# Nanobody variants against alkylmercury lyase

Target, alkylmercury lyase from Mycobacteriaceae (possibly one domain of it): MRVEILSSSDCPNAAAAHELLVDCLAVLGIDTAIVERVGPFPSPSVLIDGTDVMCPDQPPTGDFCRLDLPTRELIFAALRRAVAAES

Starting nanobody, numbered sequentially along its chain: QVQLQESGGGLVQAGDSLRLSCAASGRDADLPYMGWFRQAPGKEREFVAGISLYTGLLHYADFVKGRFTISRDNVKNTVYLQMNSLKPEDTAVYYCAAVRIVRTGGQIKLRRYWGQGTQVTVSS

Backbone model:
């Protein structure tokens, strides 16, 4: 699976999303590197296999700070689906 | 290098409780993520419970159903698994796991460490 976090500089929620993602991977025993991408993205965006966990039907386009964060439950659900798809 | 020492396993009867302990020691033993996995004979190792030691985030496998509780002792780099209402199906070797974070070149990698395991046997 491919795990990514997209961010723009100076967005207030990026660090919190990073901590949640790392925590979820650690707890689930997933040995995948997190690819960090900084640029003109909606920030923060957590992508599992190219899919934004908060907006799975939409590509992560735009350059703005998000006011909302993915929940732990959304990240777990996305990671568990990605693990199951690889079997 | 990190060493994980499990203790507290044993033979018990169905309905009994056990408490497992895992202590982390060695160089770089400041590990923000720890958890428990188990492996029954002929089965794959499966996740049981996990805790972030600096955020307090907890997670349990569905089969736990409130019977097990993970907790921590921040002073000793130790986590505990309190196992209540044990069933014969819980018979397995229980492994402690810990995760260290390494940042390299625009990537974050997780390095995982395993204990030797402690046997839990639940007779009917």
């Amino acid at each position: 699976m491919r795990v990514e976090i997209l961010s723009s500089s100076d967005c207030p929620n990026a660090a919190a999303a990073h901590e949640l993602l790392v925590d979820c991977l650690a707890v689930l025993g997933i040995d995948t590197a997190i690819v960090e991408r900084v640029g003109p993205f909606p920030s923060p965006s957590v992508l599992i296999d190219g899919t934004d966990v908060m907006c799975p039907d939409q590509p992560p386009t735009g350059d703005f700070c998000r006011l909302d964060l993915p929940t732990r439950e959304l990240i777990f659900a996305a990671l568990r689906r990605a693990v199951a798809a690889e079997s | 290098q990190v060493q994980l020492q499990e203790s507290g396993g044993g033979l018990v009867q169905a309905g009994d409780s056990l408490r497992l302990s895992c202590a982390a020691s060695g160089r770089d033993a400041d590990l923000p993520y720890m958890g428990w996995f188990r492996q029954a004979p002929g089965k794959e190792r499966e996740f049981v419970a996990g805790i972030s030691l600096y955020t307090g985030l907890l997670h349990y496998a569905d089969f736990v159903k409130g019977r097990f509780t993970i907790s921590r002792d921040n002073v000793k780099n130790t986590v505990y698994l309190q196992m209540n209402s044990l069933k014969p199906e819980d018979t397995a070797v229980y492994y402690c796991a810990a995760v260290r974070i390494v940042r390299t070149g625009g990537q974050i990698k997780l390095r995982r460490y395993w204990g030797q395991g402690t046997q839990v046997t639940v007779s009917s």

All structures and effects on binding described here are computed, not measured.

1. What does Y33F, in the nanobody's CDR1, do to the starting design? Prediction: The variant is a far better predicted binder and becomes the working design. Tyr33 lies against the target's helical residues Val22, Asp23 and Ala26; Phe33 trades Val22 for Val27. Binder Tyr54 and Thr55 now reach target Glu19, and Thr55 hydrogen-bonds to Asp23, although binder His59 leaves target Phe76. Removing the hydroxyl may let both loops settle against the helix.

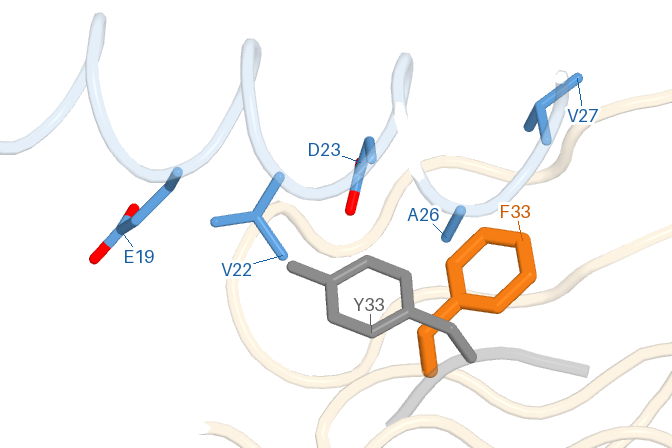
Y33F beside target Glu19, Val22, Asp23, Ala26 and Val27, with the old side chain gray, the new one orange and target residues blue. Dashes in these pictures mark polar contacts in a single prediction; only those that persist from model to model count as bonds in the text.

2. How does Q107V, in CDR3, compare with the working design? Prediction: It is predicted to be tolerated, but is not kept. Gln107 rests on Ala33 in a target strand, whereas valine only grazes Ala33 and Ile34, suggesting that the glutamine contact contributes little.

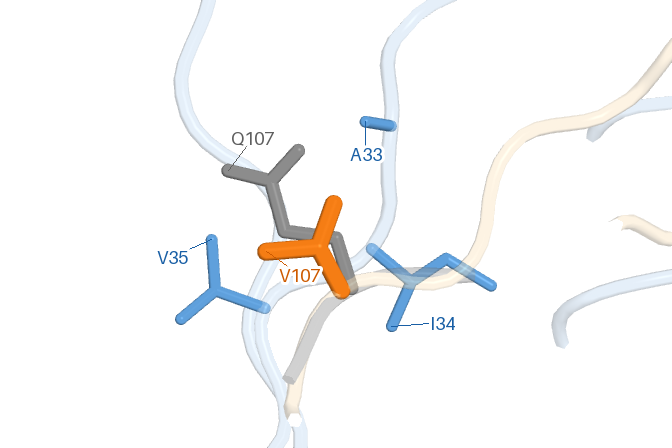
Q107V alongside target Ala33, Ile34 and Val35.

3. What follows from T55I in CDR2? Prediction: This is a comparable predicted binder, and Thr55 stays. Threonine touches target Glu19 and hydrogen-bonds to Asp23. Isoleucine cannot form that bond and lies against target Ala16 and Glu19, so nonpolar contact may offset the loss.

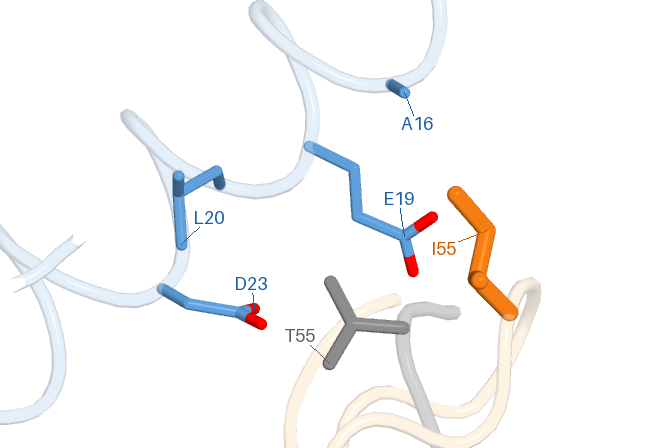
T55I with target Ala16, Glu19, Leu20 and Asp23.

4. What happens when L110V shortens a CDR3 side chain? Prediction: The change is predicted to be damaging and is dropped. Leu110 sits against Leu25 and Ala26 of the target helix, while valine only brushes target Leu25, Asp31 and Thr32. It probably lacks the reach to fill this nonpolar patch.

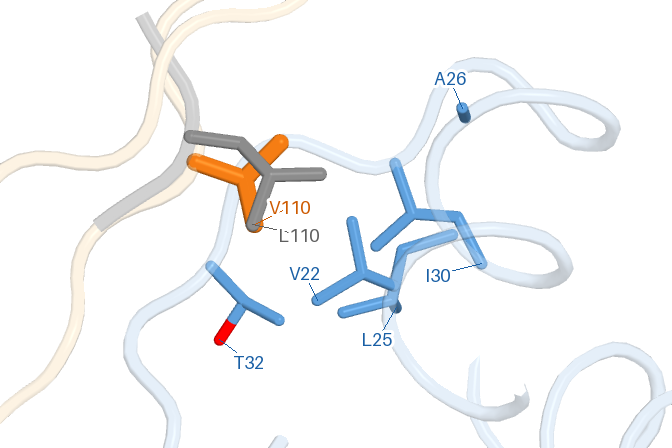
L110V near target Val22, Leu25, Ala26, Ile30 and Thr32.

5. How do F33M, V99N and R112Q fare together? Prediction: They give a far poorer predicted binder, and none is kept. In the working design, Phe33 covers the target helix and Val99 lightly touches its Ala26. Binder Arg112 hydrogen-bonds to the target backbone at Leu25 and Ala26 and forms a salt bridge with Asp31. The variant cannot be placed reliably on the target, so its contacts are unknown, and no single change can be blamed.

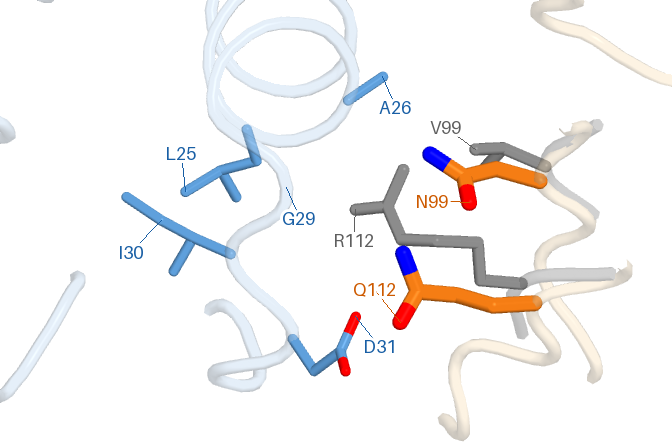
R112Q and V99N, superimposed on the earlier design's pose, near target Leu25, Ala26, Gly29 and Asp31.

6. What is the effect of making a CDR3 position polar with I108N? Prediction: Asparagine is predicted to be tolerated, though Ile108 remains in the working design. Isoleucine lies against target His18 and Glu36, and asparagine hydrogen-bonds to both. The backbone bond to target Ile34 persists, which may help this position accept such different chemistry.

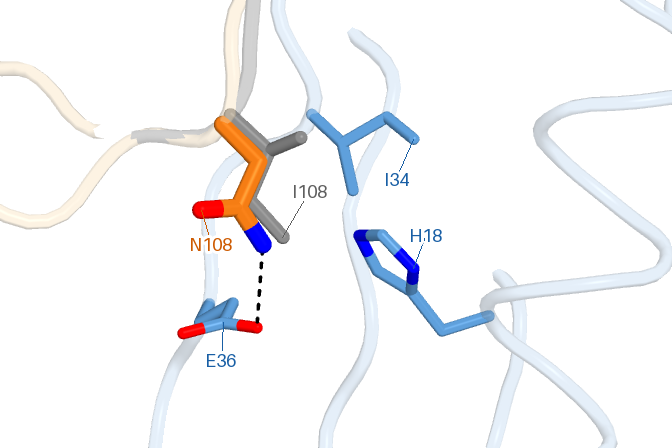
I108N with target His18, Ile34 and Glu36.

7. Does removing a charge through R112M matter? Prediction: The variant is a similar predicted binder and is not adopted. Methionine gives up arginine's salt bridge to target Asp31 and its hydrogen bonds to the helix backbone. It touches target Ala26, Gly29 and Asp31 and bonds to Asp31 through its own backbone, while binder Leu110 gains a backbone bond to target Thr32. These contacts may compensate.

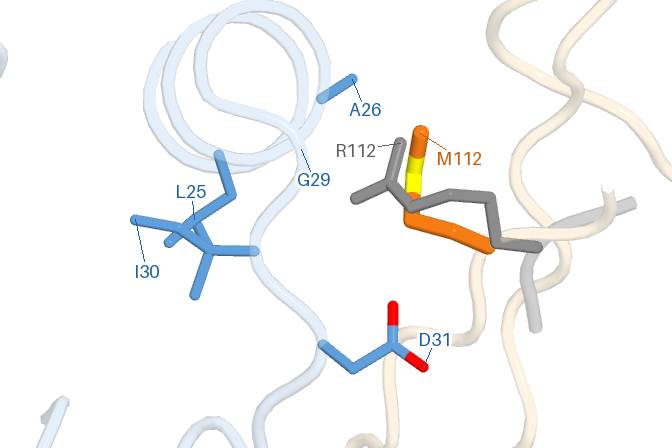
R112M beside target Leu25, Ala26, Gly29 and Asp31.

8. What comes of combining F33W, L57D and I108L? Prediction: The set is predicted to be damaging and is discarded. Trp33 keeps phenylalanine's partners and adds a hydrogen bond to target Asp23. Leu108 preserves isoleucine's contacts, and position 57 remains marginal. However, binder Ser52 loses its bond to Asp23, and Tyr54 and Thr55 leave target Glu19. A disturbed CDR2 may explain the result, though the responsible change is not isolated.

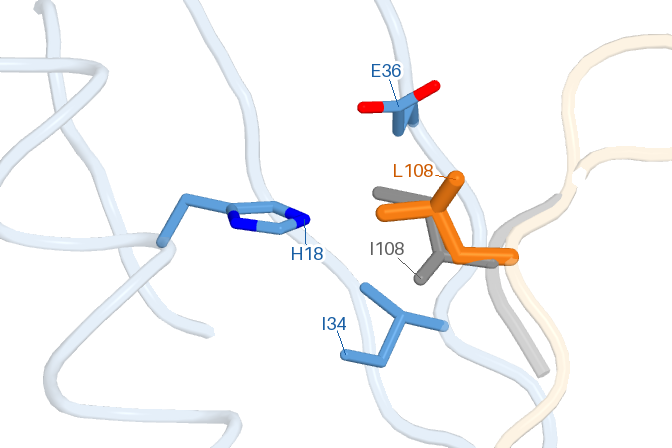
I108L with target His18, Ile34 and Glu36.

9. Where does Q107T leave the design? Prediction: It is an equivalent predicted binder, so Gln107 stays. Contact moves along the target strand from Ala33 to Val35, apparently an even exchange.

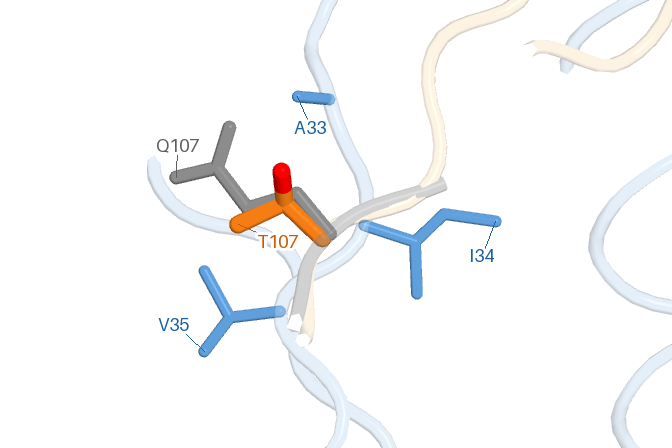
Q107T alongside target Ala33, Ile34 and Val35.

10. What results from pairing Y54S with Q107I? Prediction: The pair is predicted to be advantageous, and both enter the working design. Ser54 touches target Glu19 as tyrosine did, while Ile107 lies on target Val35 instead of Ala33. A branched nonpolar side chain suits a strand and a valine neighbour, but threonine reaches Val35 without benefit, so the contacts do not settle which change helps.

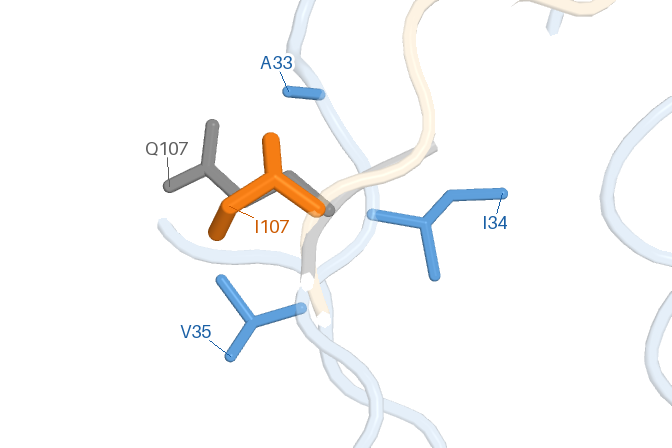
Q107I next to target Ala33, Ile34 and Val35.

11. How does the design respond to S54G? Prediction: Glycine is predicted to be tolerated, but Ser54 is retained. Contact with target Glu19 fades, while binder Thr55 picks up target Leu20. The serine side chain seems dispensable.

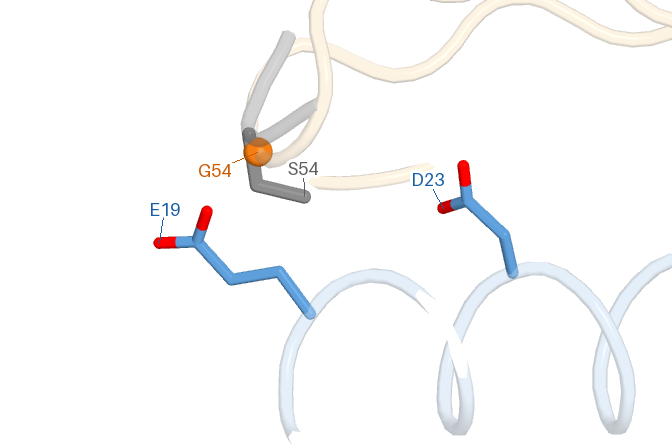
S54G near target Glu19 and Asp23.

12. What if F33I replaces the aromatic ring in CDR1? Prediction: The result is a comparable predicted binder, and Phe33 stays. Isoleucine holds target Asp23 and Ala26 but loses Val27, and binder Leu110 gains contact with Ala26. Nonpolar character may matter more here than the ring itself.

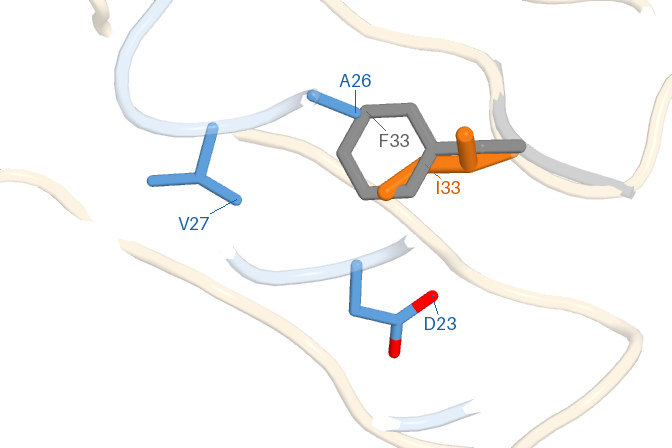
F33I against target Asp23, Ala26 and Val27.

13. What do I101V and R103K do in combination? Prediction: Together they are predicted to be tolerated, and neither is carried forward. Val101 still touches target Val22, and Lys103 takes over arginine's salt bridge to target Glu36. Each appears to preserve the chemistry of its position.

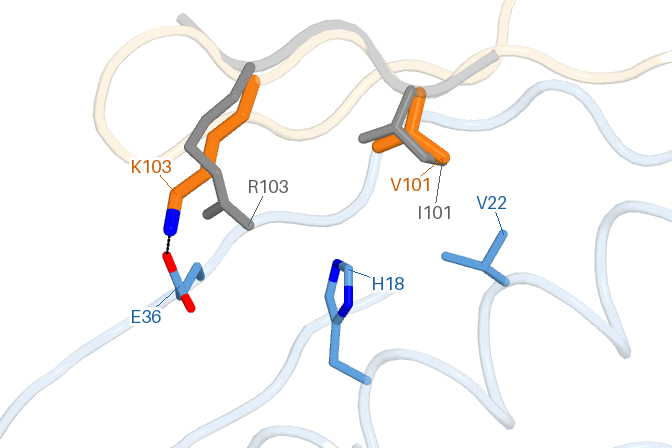
R103K and I101V with target His18, Val22 and Glu36.

14. How does H59K, in CDR2, turn out? Prediction: It is predicted to be severely damaging, so His59 stays. Histidine hydrogen-bonds to target Asp23 and Arg72 and also contacts Val27, whereas lysine touches only target Phe76. Binder Phe33 and Thr55 lose interactions with Asp23, and Ser54 leaves target Glu19. A flexible cation probably cannot replace the compact ring's bonding geometry, and Arg72 may repel it.

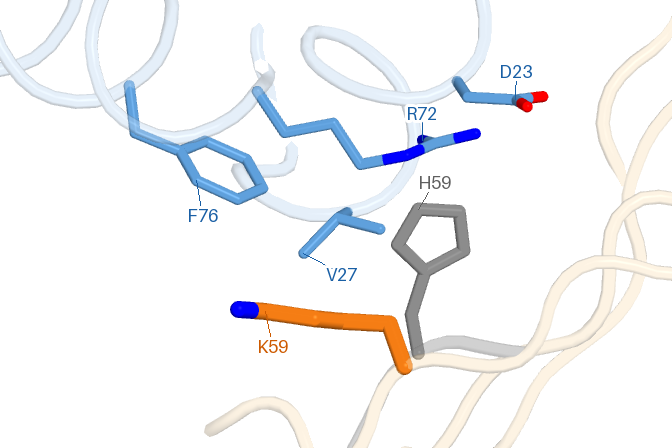
H59K among target Asp23, Val27, Arg72 and Phe76.

15. What is the joint effect of I108Y, K109T and R112T? Prediction: This variant is a better predicted binder and becomes the working design. Tyr108 keeps contact with target His18 and Glu36 and the backbone bond to Ile34, while position 109 stays peripheral. Thr112 replaces arginine's salt bridge and other contacts with side-chain and backbone hydrogen bonds to target Asp31. Binder Leu110 gains a backbone bond to target Thr32 and contact with Ile34. Closer pairing along the target strand may outweigh the losses, including binder Arg103's salt bridge to Glu36, but the credit belongs to the whole set.

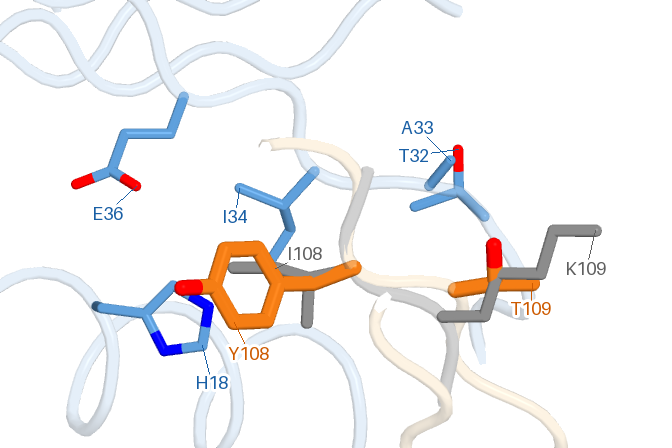
I108Y and K109T beside target His18, Thr32, Ala33, Ile34 and Glu36.

16. What does T112G do? Prediction: It yields a poorer predicted binder and is not kept. Glycine retains the backbone bond to target Asp31 but lacks threonine's side-chain bond, and binder Thr55 loses its hold on target Asp23. Since methionine is tolerated here earlier without a side-chain bond, added flexibility may matter as well as the missing hydroxyl.

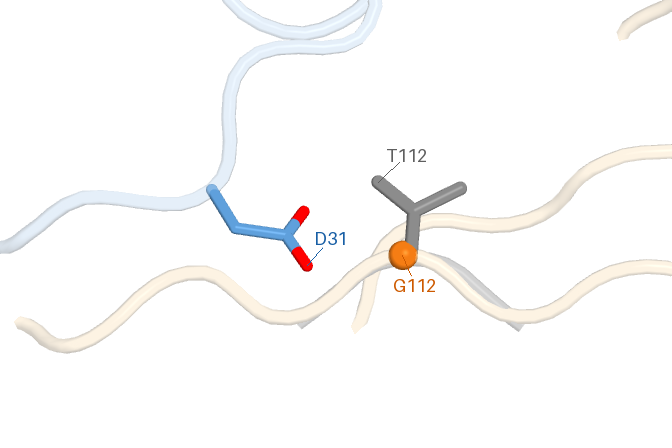
T112G next to target Asp31.

17. How does L110F compare with the working design? Prediction: The variant is a far poorer predicted binder, and Leu110 stays. Both side chains touch target Val22, Leu25 and Ile34, and the backbone bond to Thr32 survives. Binder Arg103 regains its salt bridge to target Glu36, while Thr55 loses packing against target Asp23. These contacts do not explain so large a drop, although the rigid ring may fit the space badly.

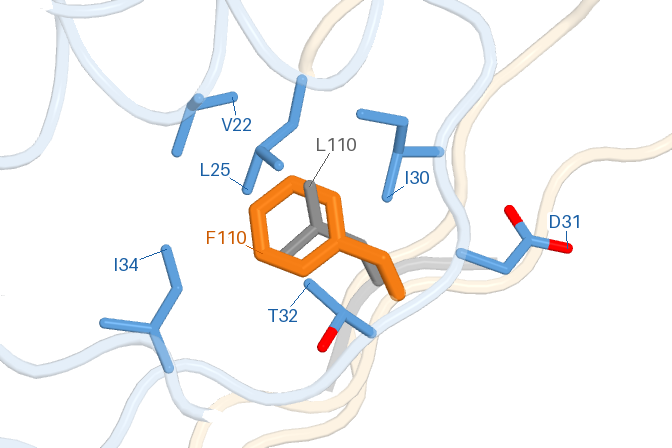
L110F among target Val22, Leu25, Thr32 and Ile34.

The best design overall is variant 15, a far better predicted binder than the start, with a confidently modelled interface. It carries Y33F, Y54S, Q107I, I108Y, K109T and R112T.

Final sequence: QVQLQESGGGLVQAGDSLRLSCAASGRDADLPFMGWFRQAPGKEREFVAGISLSTGLLHYADFVKGRFTISRDNVKNTVYLQMNSLKPEDTAVYYCAAVRIVRTGGIYTLRTYWGQGTQVTVSS

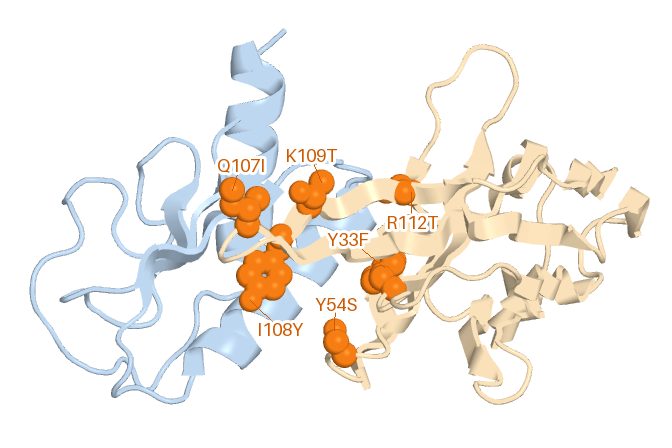
The final complex, with the target pale blue, the binder pale orange and side chains that differ from the start as orange spheres.

Along the target helix, the predictions favor a nonpolar side chain at binder position 33, with phenylalanine or isoleucine preferred to tyrosine. They also favor binder His59, which joins Ser52 and Thr55 in hydrogen-bonding to target Asp23.

Along the target strand and the loop before it, they favor backbone pairing from binder Gly106, Tyr108 and Leu110 to target Glu36, Ile34 and Thr32. Leucine is the best fit tried at binder position 110, and threonine at 112 suits target Asp31, where a salt bridge appears unnecessary. Binder positions 54, 55, 107 and 108 accept varied side chains.

The changes predicted to be worth avoiding are lysine at 59, valine or phenylalanine at 110 and glycine at 112, along with the combinations F33M/V99N/R112Q and F33W/L57D/I108L.